The target is a STAS domain-containing protein from a Calditrichota bacterium.

Target sequence: MEFSYHQTGEVVQVKICGEVGQENIPELMKQMRLLLTKDFREVVFDLTEVPGITSAMIGKFLMFYKNTAARGIRMRIKGVNKGIYGYFQTLRINELFPVEP

Starting binder sequence: MSEKEKELKTALVNLFKFLVDLMEEEGLSEEEIKEAREELDKYSGKNLEESLEEFKKFSEKLFKKKKDEYKEIVEDYLEFFEKLKNQ

In silico complex, binder last:
Amino acid sequence: MEFSYHQTGEVVQVKICGEVGQENIPELMKQMRLLLTKDFREVVFDLTEVPGITSAMIGKFLMFYKNTAARGIRMRIKGVNKGIYGYFQTLRINELFPVEP
Amino acid sequence: MSEKEKELKTALVNLFKFLVDLMEEEGLSEEEIKEAREELDKYSGKNLEESLEEFKKFSEKLFKKKKDEYKEIVEDYLEFFEKLKNQ
């Protein structure tokens, strides 16, 4: 899993590359914690290069959503493949924040 | 049961399955996972309102044993389902 970010104005773009699985949870949590120390109003996770995601990792995105919502920061996810998008729809995650293929 | 209620119950069952998967990945024992799945089967024949109440009880019991970090997420989901039900 590779994690990179780029900030333009009040928007942070976060690109994730590779499998998002159990072994990557500590690094993901560290990067999410670091993001919350930065000054922005919107975060966009780009999952274009993510082939699959686990329930544990979805759980961490939900925890991050909770933290951003508490701070008035908007969150959305883009670039998910059809499998991941379907899983997000099944869980109604798109009702909490925008999720785009 | 209305089409909306069927859709919401399906979403609730899928959330329950997701919660069980999450617990398995977080290292809960096979016995705990088996108990959770048996609990899920008991809810399948209930209406939406009954299913929501039993899910609340299950989640509260489970989080007392393990971790509080997912409790707030589950509570937010339950609140979200209550809002959708009342639309």

Every structure and outcome here comes from computer prediction of the binding interface, and none has been measured.

Round 1 tries I73H/F80K, and the model says the pair weakens the interface. In the starting binder's fourth helix, I73 rests against the target's L62 and M63, and F80 against its E95 and L96. The variant cannot be placed on the target with confidence. Both swaps put polar side chains against largely greasy surface, a likely cost, though either could be responsible.

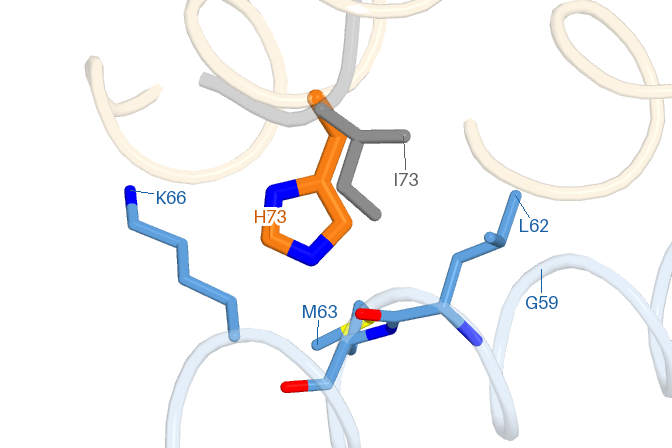
I73H near the target's L62 and M63, with the old side chain in gray, the new one in orange and target residues in blue. Here and below, any dashes link polar atoms that lie close in one sampled model; some don't hold up in repeat predictions, and the text doesn't count them.

Under E7N/L22F in round 2, predicted affinity moves downward. On the binder's first helix, E7 forms a salt bridge with the target's R92, while L22 sits against the target's S55 and A56. Asparagine gives up the charge, and phenylalanine adds bulk beside small residues. No reliable pose emerges to show which matters more.

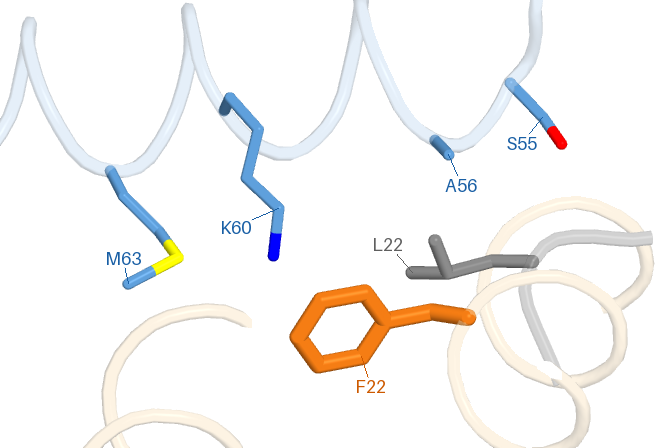
L22F with the target's S55, A56, K60 and M63.

Carrying E7I/E25Q/E26L, round 3's design is probably a weaker binder than the parent sequence, the best design so far. Besides its salt bridge at position 7, the parent has E25 hydrogen bonding to the backbone of the target's A56, and E26 grazing the target's A56 and K60. The variant's placement is uncertain, and removing all these acids together may cost it polar anchoring.

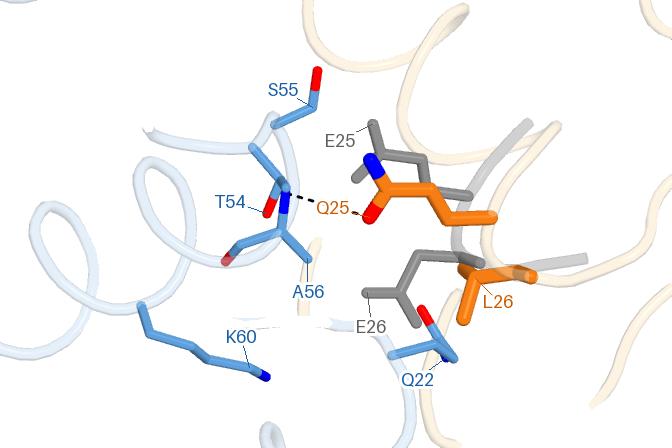
E25Q and E26L near the target's S55, A56 and K60.

Round 4 brings D21E/E25R, which computationally binds less favorably than the parent. The binder's D21 only brushes the target's S55 and Y87, while E25 lies against S55 and bonds to the A56 backbone. Arginine donates hydrogen bonds where glutamate accepts them, so it may suit this spot poorly, but there is no trustworthy pose to check.

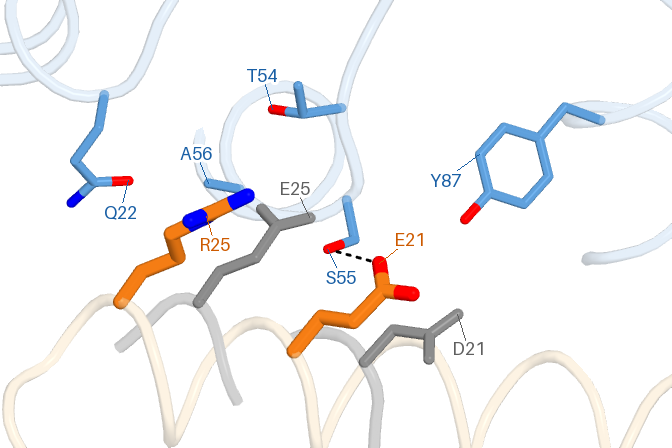
E25R and D21E near the target's S55, A56 and Y87.

In round 5, the E7V/L22K variant performs worse than the parent in the prediction. Valine cannot pair with the target's R92, and lysine brings a charge to where leucine meets the target's S55 and A56. The model finds no convincing complex. Every variant lacking the binder's E7 has now fared worse, though always with other swaps alongside.

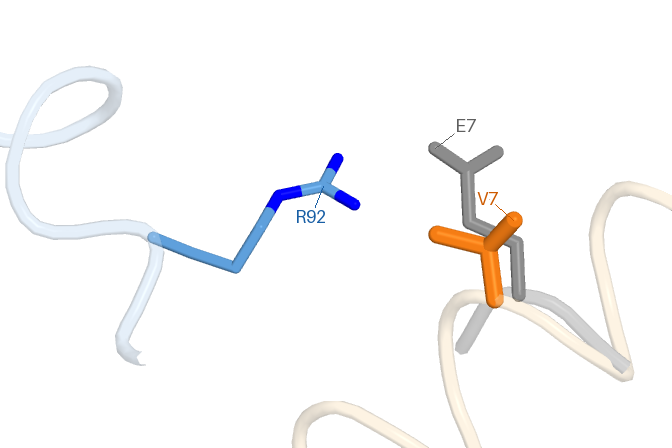
E7V and the target's R92, with the variant laid onto the earlier design's pose.

Round 6's D21N/E69G variant should bind more tightly, and it becomes the parent sequence. The binder's N21 hydrogen bonds to the target's Y87, which aspartate only skimmed, perhaps because an amide can both donate and accept. Glycine in the binder's loop gives up E69's salt bridge to the target's K60 and its contact with M63. Meanwhile the binder's E25 gains contact with the target's T54 and hydrogen bonds to S55. These gains seem to outweigh the losses, though neither swap is tested alone.

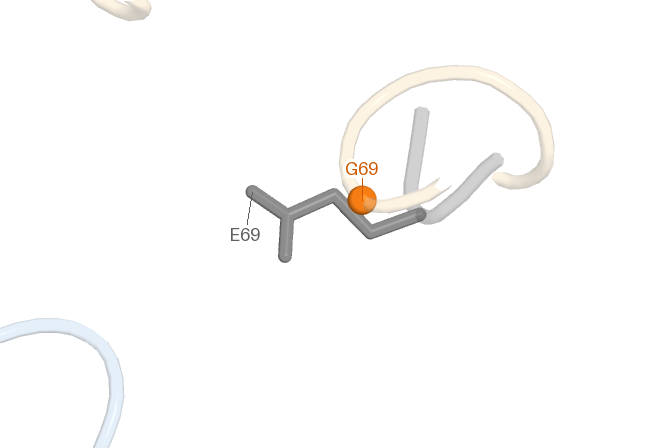
E69G, with the old binder laid onto the new pose and no target residue near enough to draw.

For round 7, the model says N14D/E26L greatly weakens the interface. In the new parent, N14 leans on the target's T90 and E26 hydrogen bonds to the target's Q22. Aspartate keeps asparagine's shape but adds a charge that may be costly to bury, and leucine's side chain cannot hydrogen bond. The variant has no dependable pose.

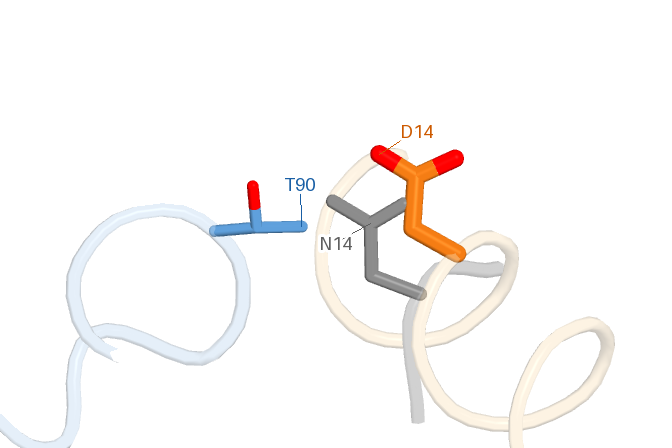
N14D and the target's T90, with the variant laid onto the earlier design's pose.

Under round 8's N14L/E26Q/Y77L, predicted affinity drops sharply. Positions 14 and 26 change again, along with the binder's Y77, which lies against the target's L62 and L91 and hydrogen bonds to the L91 backbone. Leucine is shorter and has no hydroxyl, but with the complex unresolved and several swaps in play, the loss cannot be pinned on it.

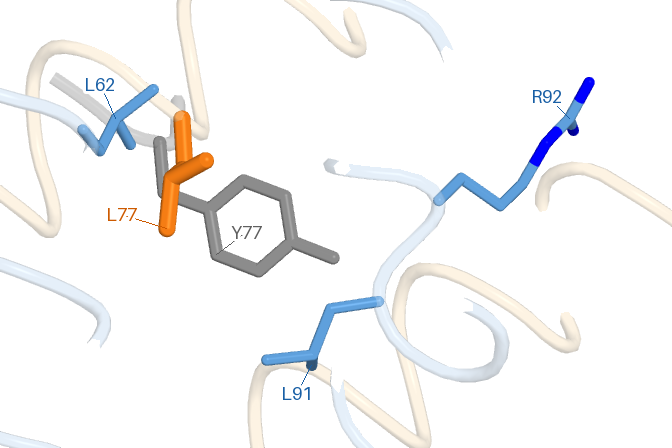
Y77L near the target's L62, L91 and R92, with the variant laid onto the earlier design's pose.

With A11V/F80Y in round 9, the design is probably a weaker binder than the parent. The binder's V11 presses against the target's R92, which alanine hardly reaches. Y80 keeps phenylalanine's contact with the target's L96 but trades R92 for a hydrogen bond to E95. Elsewhere, the binder's E72 leaves the target's M63, and its E79 loses a salt bridge to the target's K66. The new contacts apparently do not repay those losses.

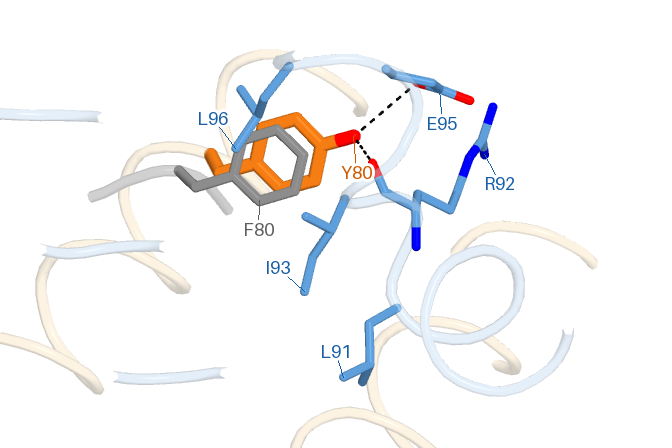
F80Y with the target's R92, E95 and L96.

Round 10 makes the conservative swaps E79D/L84I, and computed binding compares unfavorably with the parent's. Isoleucine at binder position 84 touches the target's R92 just as leucine does. Aspartate at 79, however, loses glutamate's salt bridge to the target's K66. It is one carbon shorter, so reach is a plausible explanation.

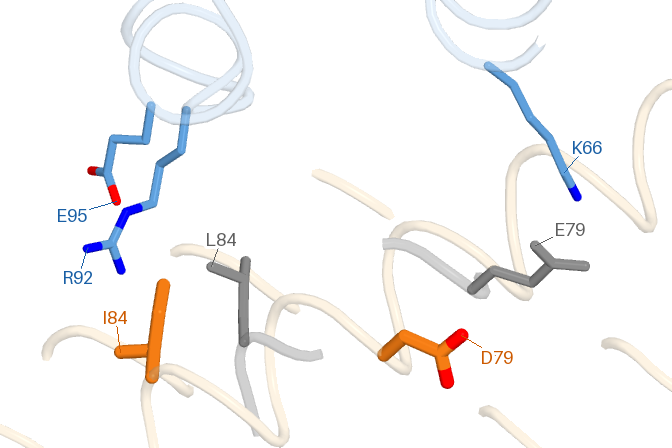
L84I and E79D with the target's K66, R92 and E95.

In round 11, N14K/F18L is predicted to perform far worse than the parent. The binder's F18 nestles among the target's S55, I58 and L91, a mostly nonpolar patch that leucine may underfill. Lysine puts a long, charged chain where N14 meets the target's T90. Either could explain why the model cannot settle on a binding position.

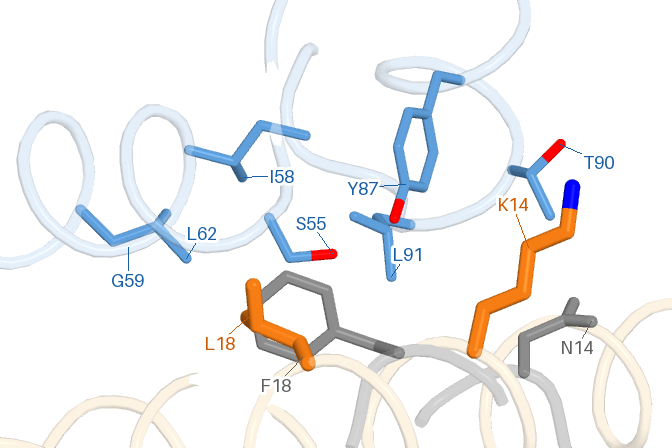
F18L and N14K near the target's S55, I58, T90 and L91.

The Y77F/F80I variant of round 12 should bind much more tightly, and it takes over as the parent. The binder's F77 stays against the target's L62 but loses tyrosine's contact and hydrogen bond with L91. I80 keeps the target's R92 and L96 and adds E95. On the first helix, E7 regains its salt bridge to the target's R92, while L15 reaches the target's L91 and F18 its L62. Trimming both side chains may let the helices seat better, even as the binder's E25 gives up a hydrogen bond to the target's S55.

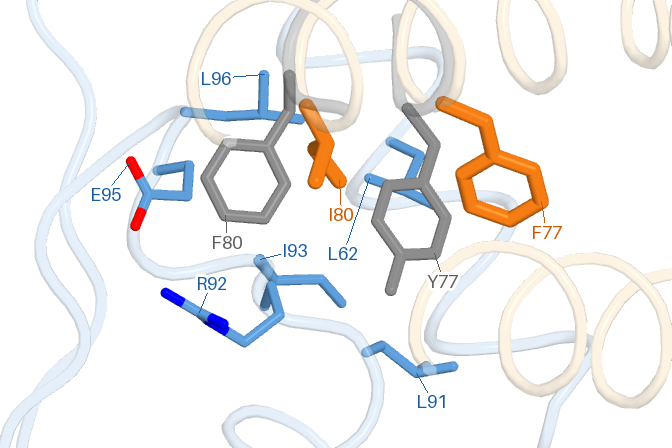
F80I and Y77F near the target's L62, L91, R92 and L96, with the old binder laid onto the new pose.

The model says round 13's E75L/D76E leaves the interface about as strong, so the parent stays. Binder position 75 only grazes the target's K66 with either side chain. E76 still touches the target's L62 and Y65 and lies along K66, but lacks aspartate's salt bridge to K66 and its contact with L96. The binder's N21 recovers its bond to the target's Y87 while other contacts slip, and the changes seem to cancel.

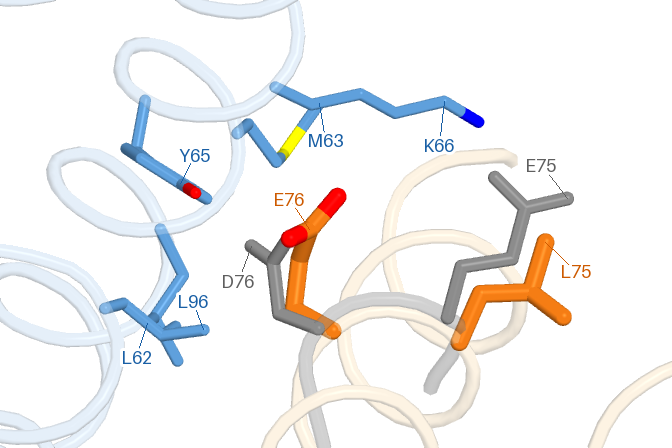
D76E and E75L with the target's L62, Y65, K66 and L96.

Under E26K/E79S in round 14, predicted affinity falls steeply. The parent's E26 forms a salt bridge with the target's K60. Its E79 forms another with the target's K66, hydrogen bonds to Y65 and touches L96. Lysine at 26 would face a like charge, and serine is short and neutral. Losing both pairings may be why no credible pose appears.

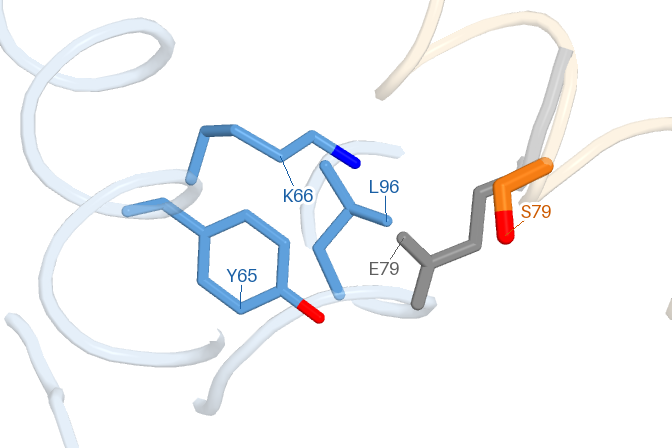
E79S near the target's Y65, K66 and L96, with the variant laid onto the earlier design's pose.

Carrying E75Y/K83R, round 15's design is probably a much weaker binder than the parent. The binder's E75 is marginal to the target's K66, while its K83 lies against the target's E95 and hydrogen bonds to that residue's backbone. Both replacements are bulkier, and the variant cannot be positioned reliably. The old contacts do not explain so large a drop.

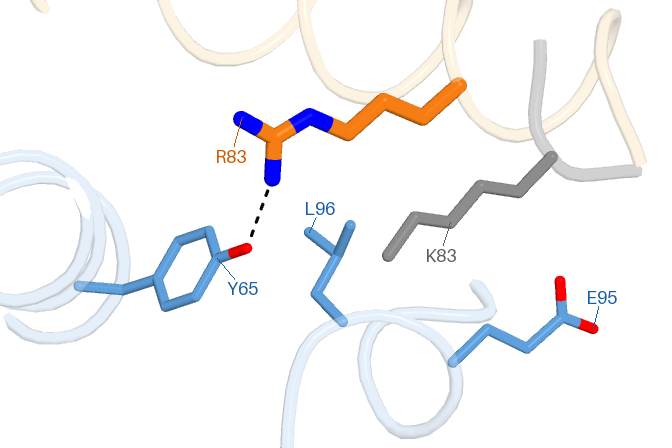
K83R with the target's Y65, E95 and L96.

Round 16 combines A11Y/F77L/L78I, which computationally binds more favorably and becomes the parent. Where alanine makes no lasting contact, the binder's Y11 lies against the target's L91 and R92 and hydrogen bonds to the L91 backbone. L77 leaves the target's L62 and only skims L91, and position 78 stays out of contact. The binder's N21 bonds to the target's S55 and Y87, although its L15, F18 and E26 each lose a contact. Tyrosine's ring and hydroxyl are a plausible source of the gain, but no variant isolates them.

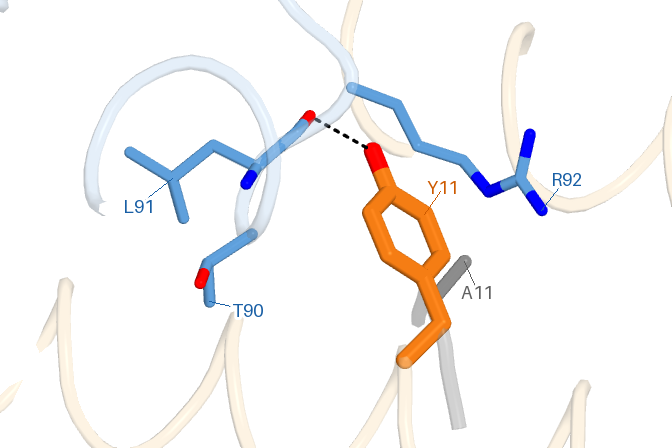
A11Y with the target's T90, L91 and R92.

In round 17, A36G/L77F performs worse than the parent in the model. Position 36, in the binder's second helix, has no stable target contact either way, though glycine tends to loosen helices. F77 fills in against the target's L62 and L91, but the binder's N21 loses its bonds to the target's S55 and Y87, and F18 leaves Y87. With Y11 present, a ring at 77 may shift the first helix.

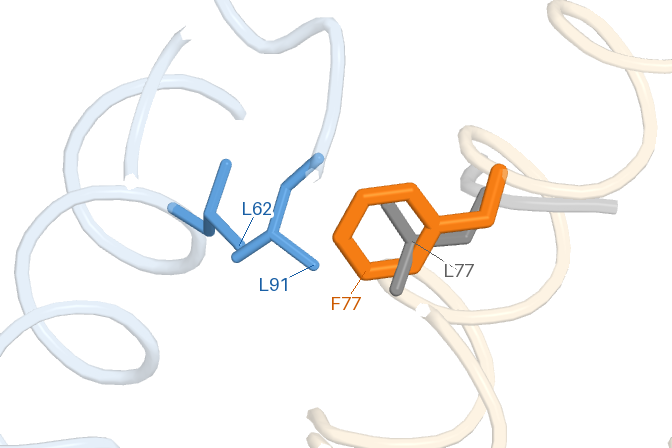
L77F with the target's L62 and L91.

The L22F/L52V variant in round 18 should bind less tightly than the parent. The binder's F22 keeps the target's S55 and A56 and extends to G59, while position 52, in the third helix, stays off the interface. Despite new contacts with the target's K60, L62 and K66, the binder again loses N21's hydrogen bonds and F18's contact with the target's Y87. The larger side chain may displace this stretch of helix.

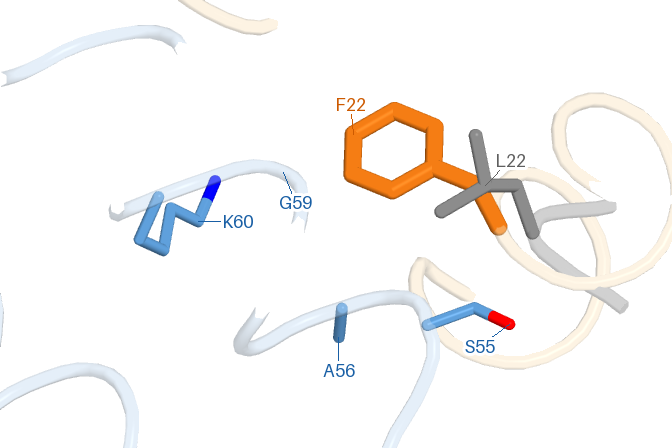
L22F with the target's S55, A56, G59 and K60.

The best design overall is the one from round 16, carrying A11Y/D21N/E69G/Y77L/L78I/F80I relative to the start. It is predicted to bind far better than the starting binder, with a confidently modelled interface.

Final binder sequence: MSEKEKELKTYLVNLFKFLVNLMEEEGLSEEEIKEAREELDKYSGKNLEESLEEFKKFSEKLFKKKKDGYKEIVEDLIEIFEKLKNQ

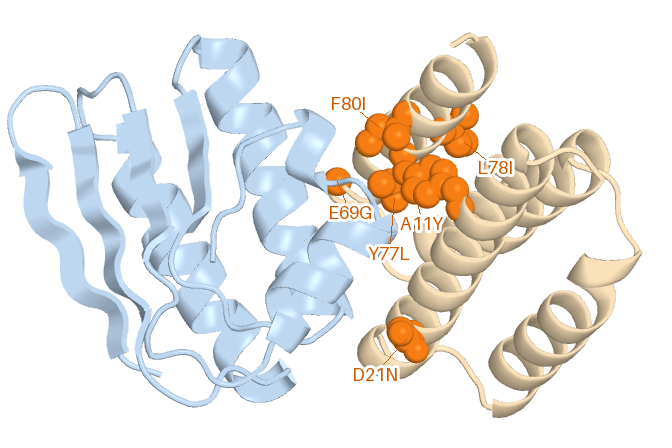
The final complex, with the target in pale blue, the binder in pale orange and side chains that differ from the start as orange spheres.

For this target, the predictions favor a nonpolar center edged with well-placed polar groups. On the binder's first helix, that means F18 against the target's I58, Y87 and L91, and a leucine at 22 beside S55 and A56. Around them, the binder's E7 pairs with the target's R92, Y11 bonds to the L91 backbone, neutral N14 meets T90, N21 bonds to S55 and Y87, and E25 holds the backbone of S55 and A56.

On the fourth helix, the predictions favor Y70 against the target's M63, I73 against its G59, L62 and M63, and aliphatic I80 and L84 by its R92, with I80 also covering L96. An acid at 76 meets the target's K66, and leucine at 77 appears sufficient once Y11 is present.

The modelled results argue against polar or charged replacements at binder positions 22, 73 and 80, extra bulk at 22, a smaller residue at 18, changing N14, and replacing the glutamates at 7, 25, 26 and 79. Because every round combines swaps, these are leanings rather than single-residue rules. They also suggest judging the whole interface, since a side chain that gains contacts can coincide with more important losses elsewhere.